# Mutating a nanobody against antibiotic biosynthesis monooxygenase

The starting design is a nanobody (VHH) that sits across a helical stretch and a strand of its target, an antibiotic biosynthesis monooxygenase from Alphaproteobacteria. All structures and binding effects here are inferred by computation, not measured.

Target: MTLKIIVMIETKPGQRAACVEALKRLFDRLSVNPDSLNTKVLLGVDDTGVALVEEWNMTPDAFGRFMANDPAYATFEIEAGAMIAARHVLLSAGEPTWQHQG

Starting design: QVQLVETGGGLVQAGGSLRLSCAASGNISSIMMMGWYRQAPGKQRELVAAILQGGVAAYADSVQGRFTISRDNAKNAVYLQMNSLTPEDTAVYFCNALRWDRGRFYTMKDYWGQGTQVTVSS

The two are predicted to dock like this:
């Protein structure tokens, strides 16, 4: 079972490029964990939006404990926390309810 | 909802020390990280010290080696020990908590204290 995580970040004006560089460093640090399966960083069509699409081989509870204990997240917040105006997270565990192959 | 109450700010001579305290109350079980931001006049707010729920700490380069963040899990409090202070450390210091809020969707939200003034005179 994979955990899907969708993160939507709104950065402060003019801060998106620096925030994306910090996100790349975060996921470079996290990628040594074999339970980190897939991560995409997407730019919104506006000037401040960033989306993350992540897959992890963890339960939601295990991911919560991982995030609370891994220094990569503290380092990210030092680097980029002040650049972020808002963030929202959707966690989904289990198989897709519906999927269309195109 | 999380309430954050800060104490310990004030006026100190250069080279001196201060200890800031922040007590968290309310729905605190999902706090992932607490930290201290500061904002000097005309400057952007910056995170200078952070501590994860599990106890791992990180610091901005400008305070590394001089500031220490710690937490008391029994009291749900974090502390910032600030040593070797210089006038450049003058700012309003804000306690921050990053919390995993659960509603219709999971949300990661920042919560803020009122701020406490730290003034370092030369």
């Amino acid at each position: 079972m994979t955990l899907k995580i969708i993160v939507m970040i709104e950065t402060k004006p003019g801060q998106r490029a620096a925030c994306v560089e910090a996100l790349k460093r975060l996921f470079d640090r996290l990628s040594v964990n074999p339970d980190s399966l897939n991560t995409k960083v997407l730019l919104g069509v506006d000037d401040t939006g960033v989306a993350l699409v992540e897959e992890w081989n963890m339960t939601p509870d295990a991911f919560g404990r991982f995030m609370a204990n891994d220094p990569a997240y503290a380092t990210f917040e030092i680097e980029a926390g002040a650049m972020i105006a808002a963030r929202h997270v959707l966690l989904s565990a289990g198989e897709p309810t519906w999927q269309h192959q195109g | 909802q999380v309430q954050l109450v800060e104490t310990g700010g004030g006026l100190v001579q250069a080279g001196g020390s201060l200890r800031l305290s922040c007590a968290a109350s309310g729905n605190i079980s999902s706090i992932m990280m607490m930290g201290w931001y500061r904002q000097a006049p005309g400057k952007q707010r910056e995170l200078v010290a952070a501590i994860l729920q599990g106890g791992v700490a990180a610091y901005a380069d400008s305070v590394q080696g001089r500031f220490t963040i710690s937490r008391d899990n029994a009291k749900n409090a974090v502390y910032l020990q600030m040593n070797s202070l210089t006038p450049e450390d003058t700012a309003v210091y804000f306690c921050n908590a990053l919390r995993w809020d659960r509603g219709r969707f999971y949300t990661m939200k920042d919560y803020w204290g009122q701020g406490t003034q730290v003034t370092v005179s030369s």

Numbering is sequential along each chain, not an antibody scheme. The binder's CDR1, CDR2 and framework residues Tyr37 and Leu47 cover the target's largely helical surface from Met67 to Ala82. CDR3 reaches the strand, where binder Tyr106 pairs backbones with target Val89 and binder Asp110 forms a salt bridge with target Arg87.

Each step mutates the working design, the best so far.

## 1. Position 105

What happens on changing phenylalanine 105 to tyrosine?

Result: The mutation is predicted to be tolerated, without gain, and is not kept. This CDR3 ring only grazes target Val89 and Leu90, and with a hydroxyl added it finds no lasting contact.

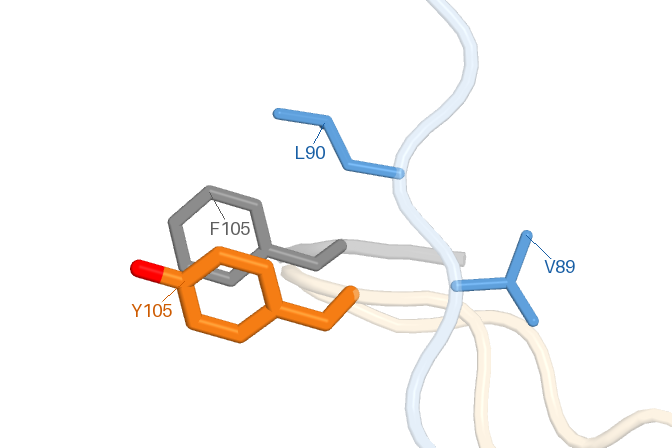
Phenylalanine 105 (gray, old) to tyrosine (orange, new), with target Val89 and Leu90 (blue). Only one of the repeated predictions is pictured each time, with dashes for its possible hydrogen bonds; the discussion ignores those that don't recur across predictions.

## 2. Positions 58 and 98

How do alanine 58 to methionine and leucine 98 to glutamate fare?

Result: Computed binding goes down sharply. Originally, Ala58 in CDR2 rests on target Ala74, and Leu98 in CDR3 on target Arg87. The mutant cannot be placed reliably, so contacts cannot explain the drop.

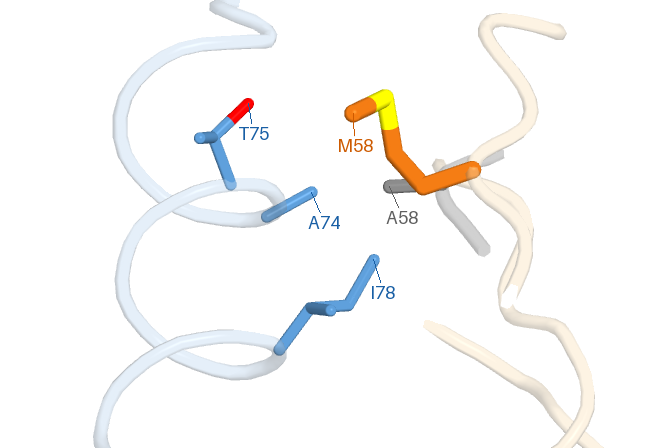
Alanine 58 to methionine, with target Ala74, Thr75 and Ile78.

## 3. Positions 52 and 98

What follows from leucine 52 to phenylalanine with leucine 98 to alanine?

Result: The variant ranks far lower. Leu52 in CDR2 lies against target Ala68, Asn69 and Ala74, where a ring may not fit, while alanine at 98 may fall short of target Arg87. Without a dependable mutant structure, both are guesses.

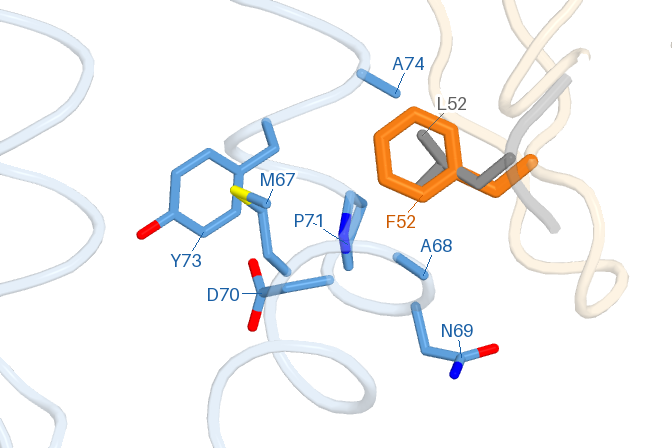
Leucine 52 to phenylalanine, with target Ala68, Asn69 and Ala74.

## 4. Positions 56 and 105

What about valine 56 to alanine with phenylalanine 105 to tyrosine?

Result: Computed binding goes up, and both enter the working design. Ala56 in CDR2 keeps valine's contact with target Pro71, while Tyr105 merely brushes target His88 and Val89. Since the tyrosine alone is neutral, the gain probably depends on alanine, perhaps an easier fit against the rigid proline.

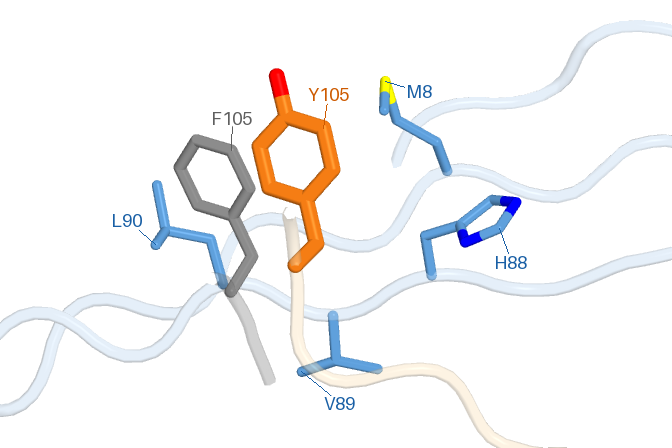
Phenylalanine 105 to tyrosine, with target His88, Val89 and Leu90.

## 5. Positions 52 and 59

Where does leucine 52 to isoleucine with tyrosine 59 to glycine rank?

Result: It ranks far lower. Both CDR2 positions keep their contacts. Elsewhere the binder gains packing on target Ala74 and Ile78, but its Leu98 and Met108 lose target Arg87 and Met67, respectively. Flexible glycine or isoleucine's branching near the backbone may shift the fit.

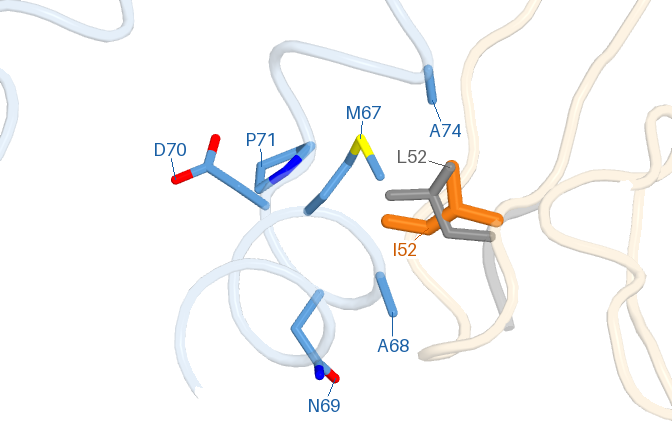
Leucine 52 to isoleucine, with target Ala68, Asn69, Asp70 and Ala74.

## 6. Position 32

What does methionine 32 to tyrosine do?

Result: It is predicted to be advantageous and joins the working design. In CDR1, methionine at this stage meets only target Met67, whereas tyrosine also covers Ala68. The broad ring seems to suit this nonpolar patch enough to outweigh packing lost by binder Gln53, Leu98 and Met108.

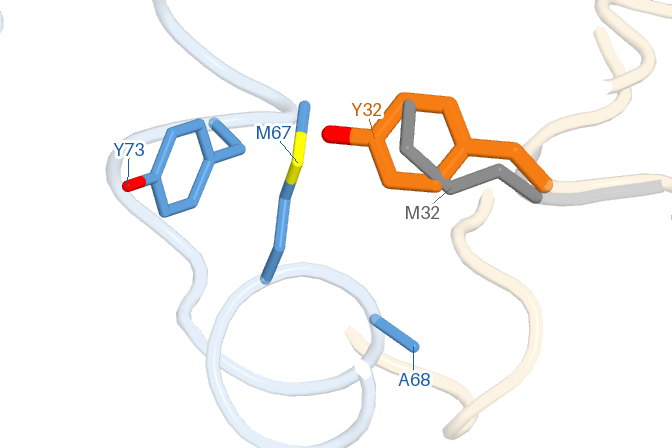
Methionine 32 to tyrosine, with target Met67, Ala68 and Tyr73.

## 7. Positions 32 and 59

How do tyrosine 32 to aspartate and tyrosine 59 to arginine compare with the working design?

Result: The pair is far inferior by the score. Asp32 loses hold of target Met67 and Ala68, while Arg59, like tyrosine, only skims target Ile78. A short, charged side chain facing a nonpolar patch is the likelier cause, though it is not isolated.

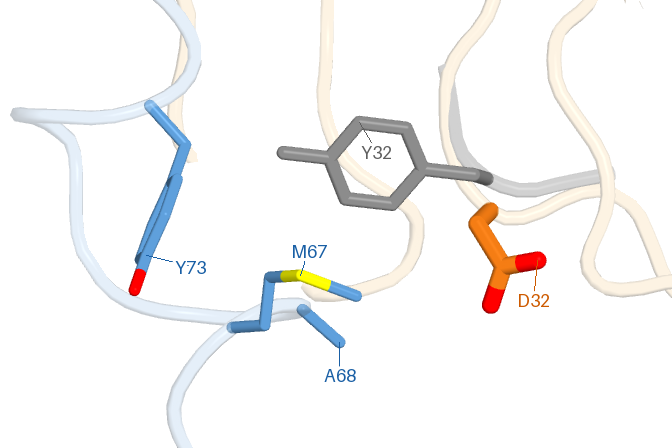
Tyrosine 32 to aspartate, with target Met67, Ala68 and Tyr73.

## 8. Positions 98 and 106

What comes of leucine 98 to phenylalanine and tyrosine 106 to histidine in CDR3?

Result: Computed binding goes down. Leu98 now leans on target Glu77, which phenylalanine hardly reaches. His106 retains the backbone hydrogen bond to target Val89 but loses tyrosine's packing there. Either loss could matter.

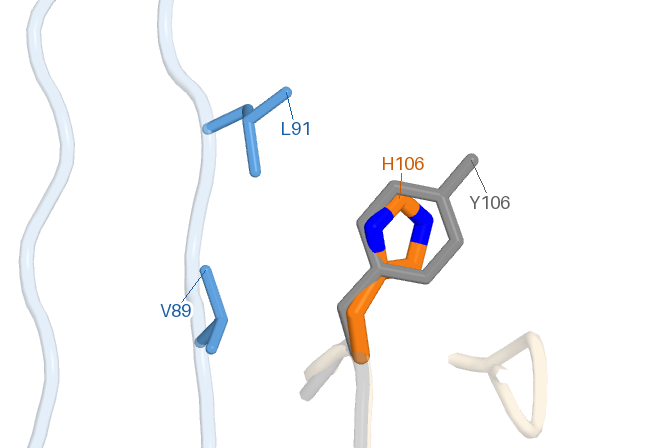
Tyrosine 106 to histidine, with target Val89 and Leu91.

## 9. Positions 52 and 54

What if CDR2 receives leucine 52 to phenylalanine and glycine 54 to asparagine?

Result: The pair is predicted to be severely damaging. In the working design, Leu52 nestles against the helical surface and Gly54 hydrogen-bonds to target Ala68, backbone to backbone. Extra bulk may obstruct this approach, but the mutant's placement is too uncertain to tell.

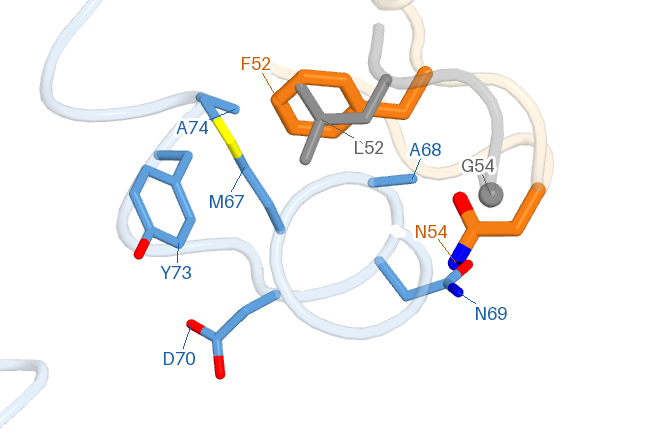
Leucine 52 to phenylalanine and glycine 54 to asparagine, with target Ala68, Asn69 and Ala74.

## 10. Positions 54 and 100

How does glycine 54 to serine with tryptophan 100 to tyrosine perform?

Result: It ranks far lower. Ser54 still hydrogen-bonds to the backbone of target Ala68 and adds contact with Asn69. In CDR3, tryptophan spans target Met67 and Val89, but tyrosine reaches only Met67. Losing that bridge, or glycine's backbone freedom, may be responsible.

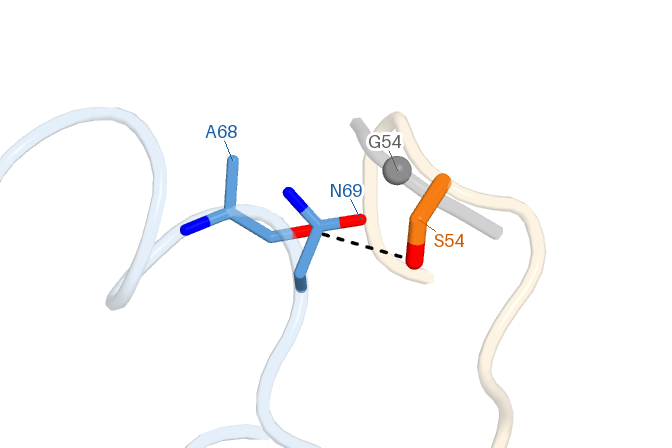
Glycine 54 to serine, with target Ala68 and Asn69.

## 11. Position 32

What is the effect of tyrosine 32 to valine?

Result: Valine is inferior by the score. It still touches target Met67 and Ala68, but probably covers less of them. Other contacts shift too: binder Leu52 and Met108 gain packing, while binder Tyr106 and Thr107 lose theirs on target Val89 and His88.

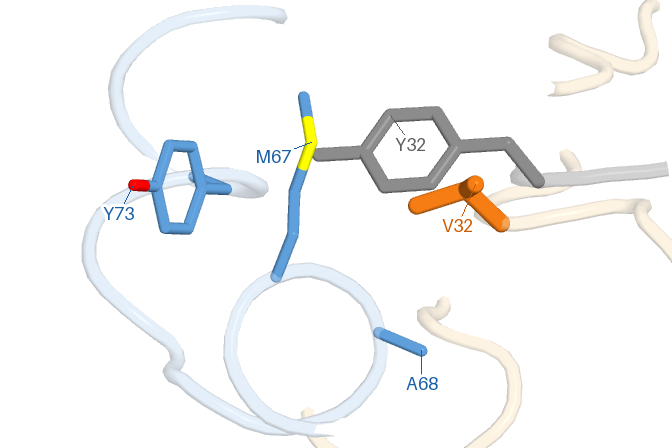
Tyrosine 32 to valine, with target Met67, Ala68 and Tyr73.

## 12. Positions 53 and 108

Where does glutamine 53 to serine with methionine 108 to leucine rank?

Result: It ranks higher and becomes the working design. Position 53 in CDR2 only grazes target Ala68 either way. Leu108 in CDR3 keeps the packing on target Arg87 and adds a hydrogen bond between their backbones. Closer strand pairing is a plausible reason, although neither mutation is tested alone.

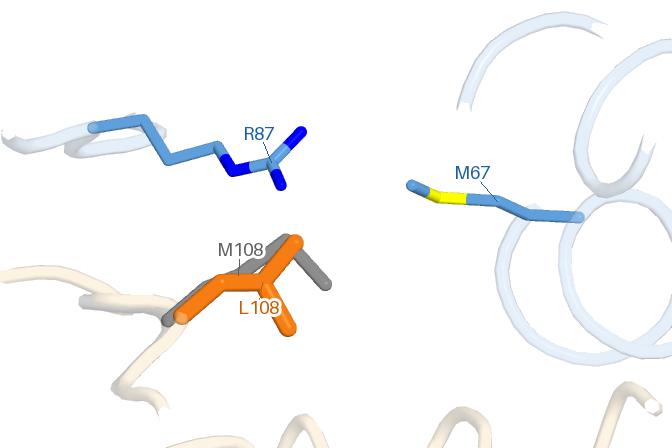
Methionine 108 to leucine, with target Met67 and Arg87.

## 13. Positions 32 and 108

What about tyrosine 32 to aspartate with leucine 108 to tyrosine?

Result: Computed binding goes down steeply. Aspartate again gives up target Met67 and Ala68. Tyr108 stays against target Arg87 but loses the backbone bond, perhaps because of its bulk. Both may contribute.

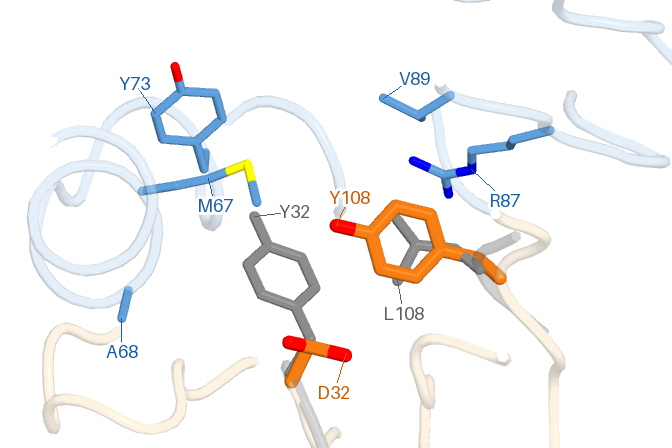
Leucine 108 to tyrosine and tyrosine 32 to aspartate, with target Met67, Ala68 and Arg87.

## 14. Positions 32 and 59

How do tyrosine 32 to glutamine and tyrosine 59 to methionine fare?

Result: They are predicted to be tolerated, with no gain, so the working design stands. Gln32 loses target Ala68 but lies against Met67 and hydrogen-bonds to its backbone, which may compensate. Met59 remains at the fringe of target Ile78.

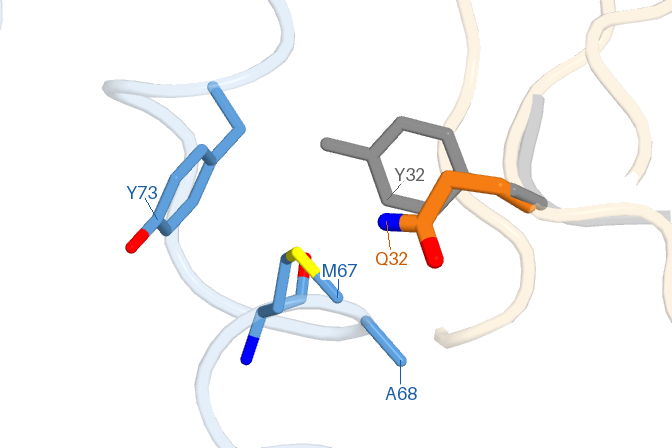
Tyrosine 32 to glutamine, with target Met67, Ala68 and Tyr73.

## 15. Positions 59 and 106

What follows from tyrosine 59 to valine with tyrosine 106 to arginine?

Result: The variant ranks about level and is not kept. Val59 scarcely meets target Ile78, as before. Arg106 preserves the backbone bond to target Val89, which needs no particular side chain and may explain the tolerance.

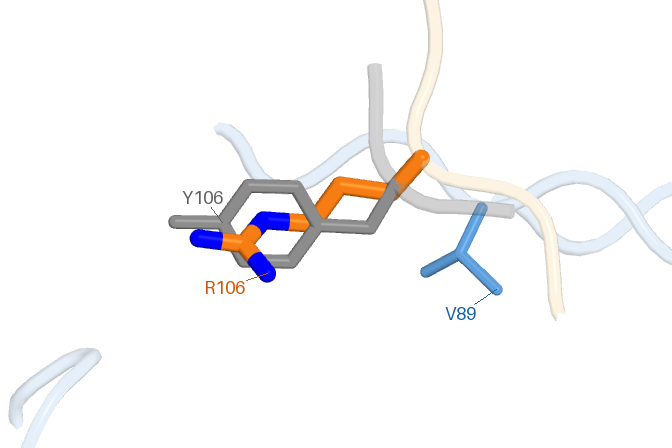
Tyrosine 106 to arginine, with target Val89.

## 16. Positions 32 and 52

What happens with tyrosine 32 to histidine and leucine 52 to isoleucine?

Result: The pair is predicted to be damaging. His32 holds target Met67 but loses Ala68, without glutamine's hydrogen bond. Ile52 adds target Asp70, and binder Tyr105 picks up target Gly64. These gains apparently fail to offset the smaller ring or the altered branching.

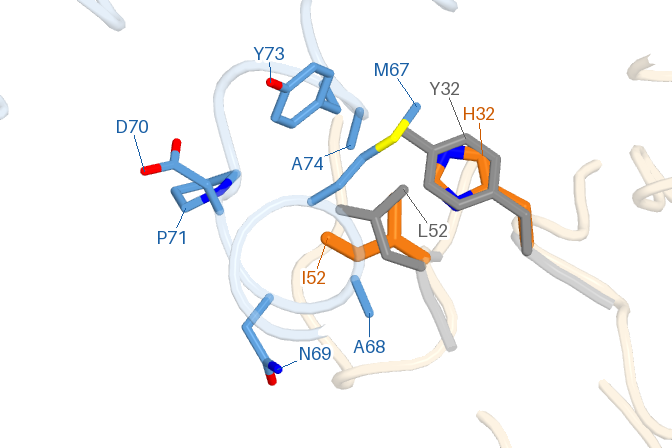
Leucine 52 to isoleucine and tyrosine 32 to histidine, with target Met67, Ala68, Asp70 and Ala74.

## The final design and what the target wants

The overall best comes from step 12 and ranks far higher than the start, with a confidently predicted interface. It carries the new residues Tyr32, Ser53, Ala56, Tyr105 and Leu108.

Final design: QVQLVETGGGLVQAGGSLRLSCAASGNISSIYMMGWYRQAPGKQRELVAAILSGGAAAYADSVQGRFTISRDNAKNAVYLQMNSLTPEDTAVYFCNALRWDRGRYYTLKDYWGQGTQVTVSS

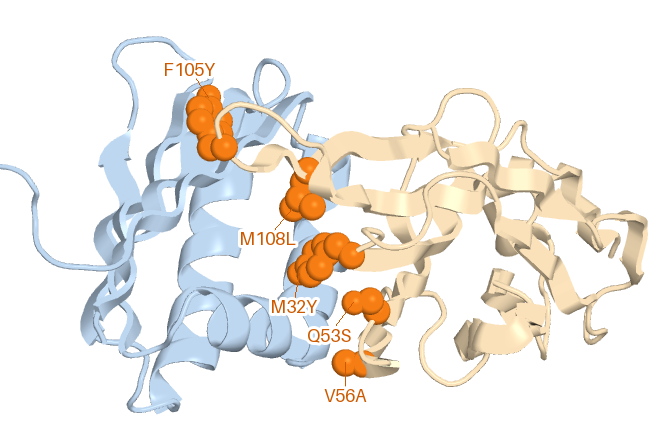
The final complex, with the target pale blue, the binder pale orange and side chains that differ from the start as orange spheres.

On the helical surface, the predictions favor tyrosine at binder position 32 over target Met67 and Ala68, with glutamine a possible alternative, and a small alanine at 56 against target Pro71. They also favor retaining binder Leu52, Gly54 and Ala58, although that evidence comes from paired mutations. Binder Met33, Tyr37 and Leu47 cover the rest of this surface and are untested.

Along the target's strand, they favor backbone pairing from binder positions 106 and 108, with leucine at 108, Thr107 against target His88, and the large Trp100 bridging helix and strand. Binder positions 59, 105 and 106 accept some variation.

The predictions argue against valine at 32. From paired mutations, they also disfavor aspartate or histidine there, phenylalanine or isoleucine at 52, added bulk at 54 or 58, tyrosine at 108, and replacing Leu98.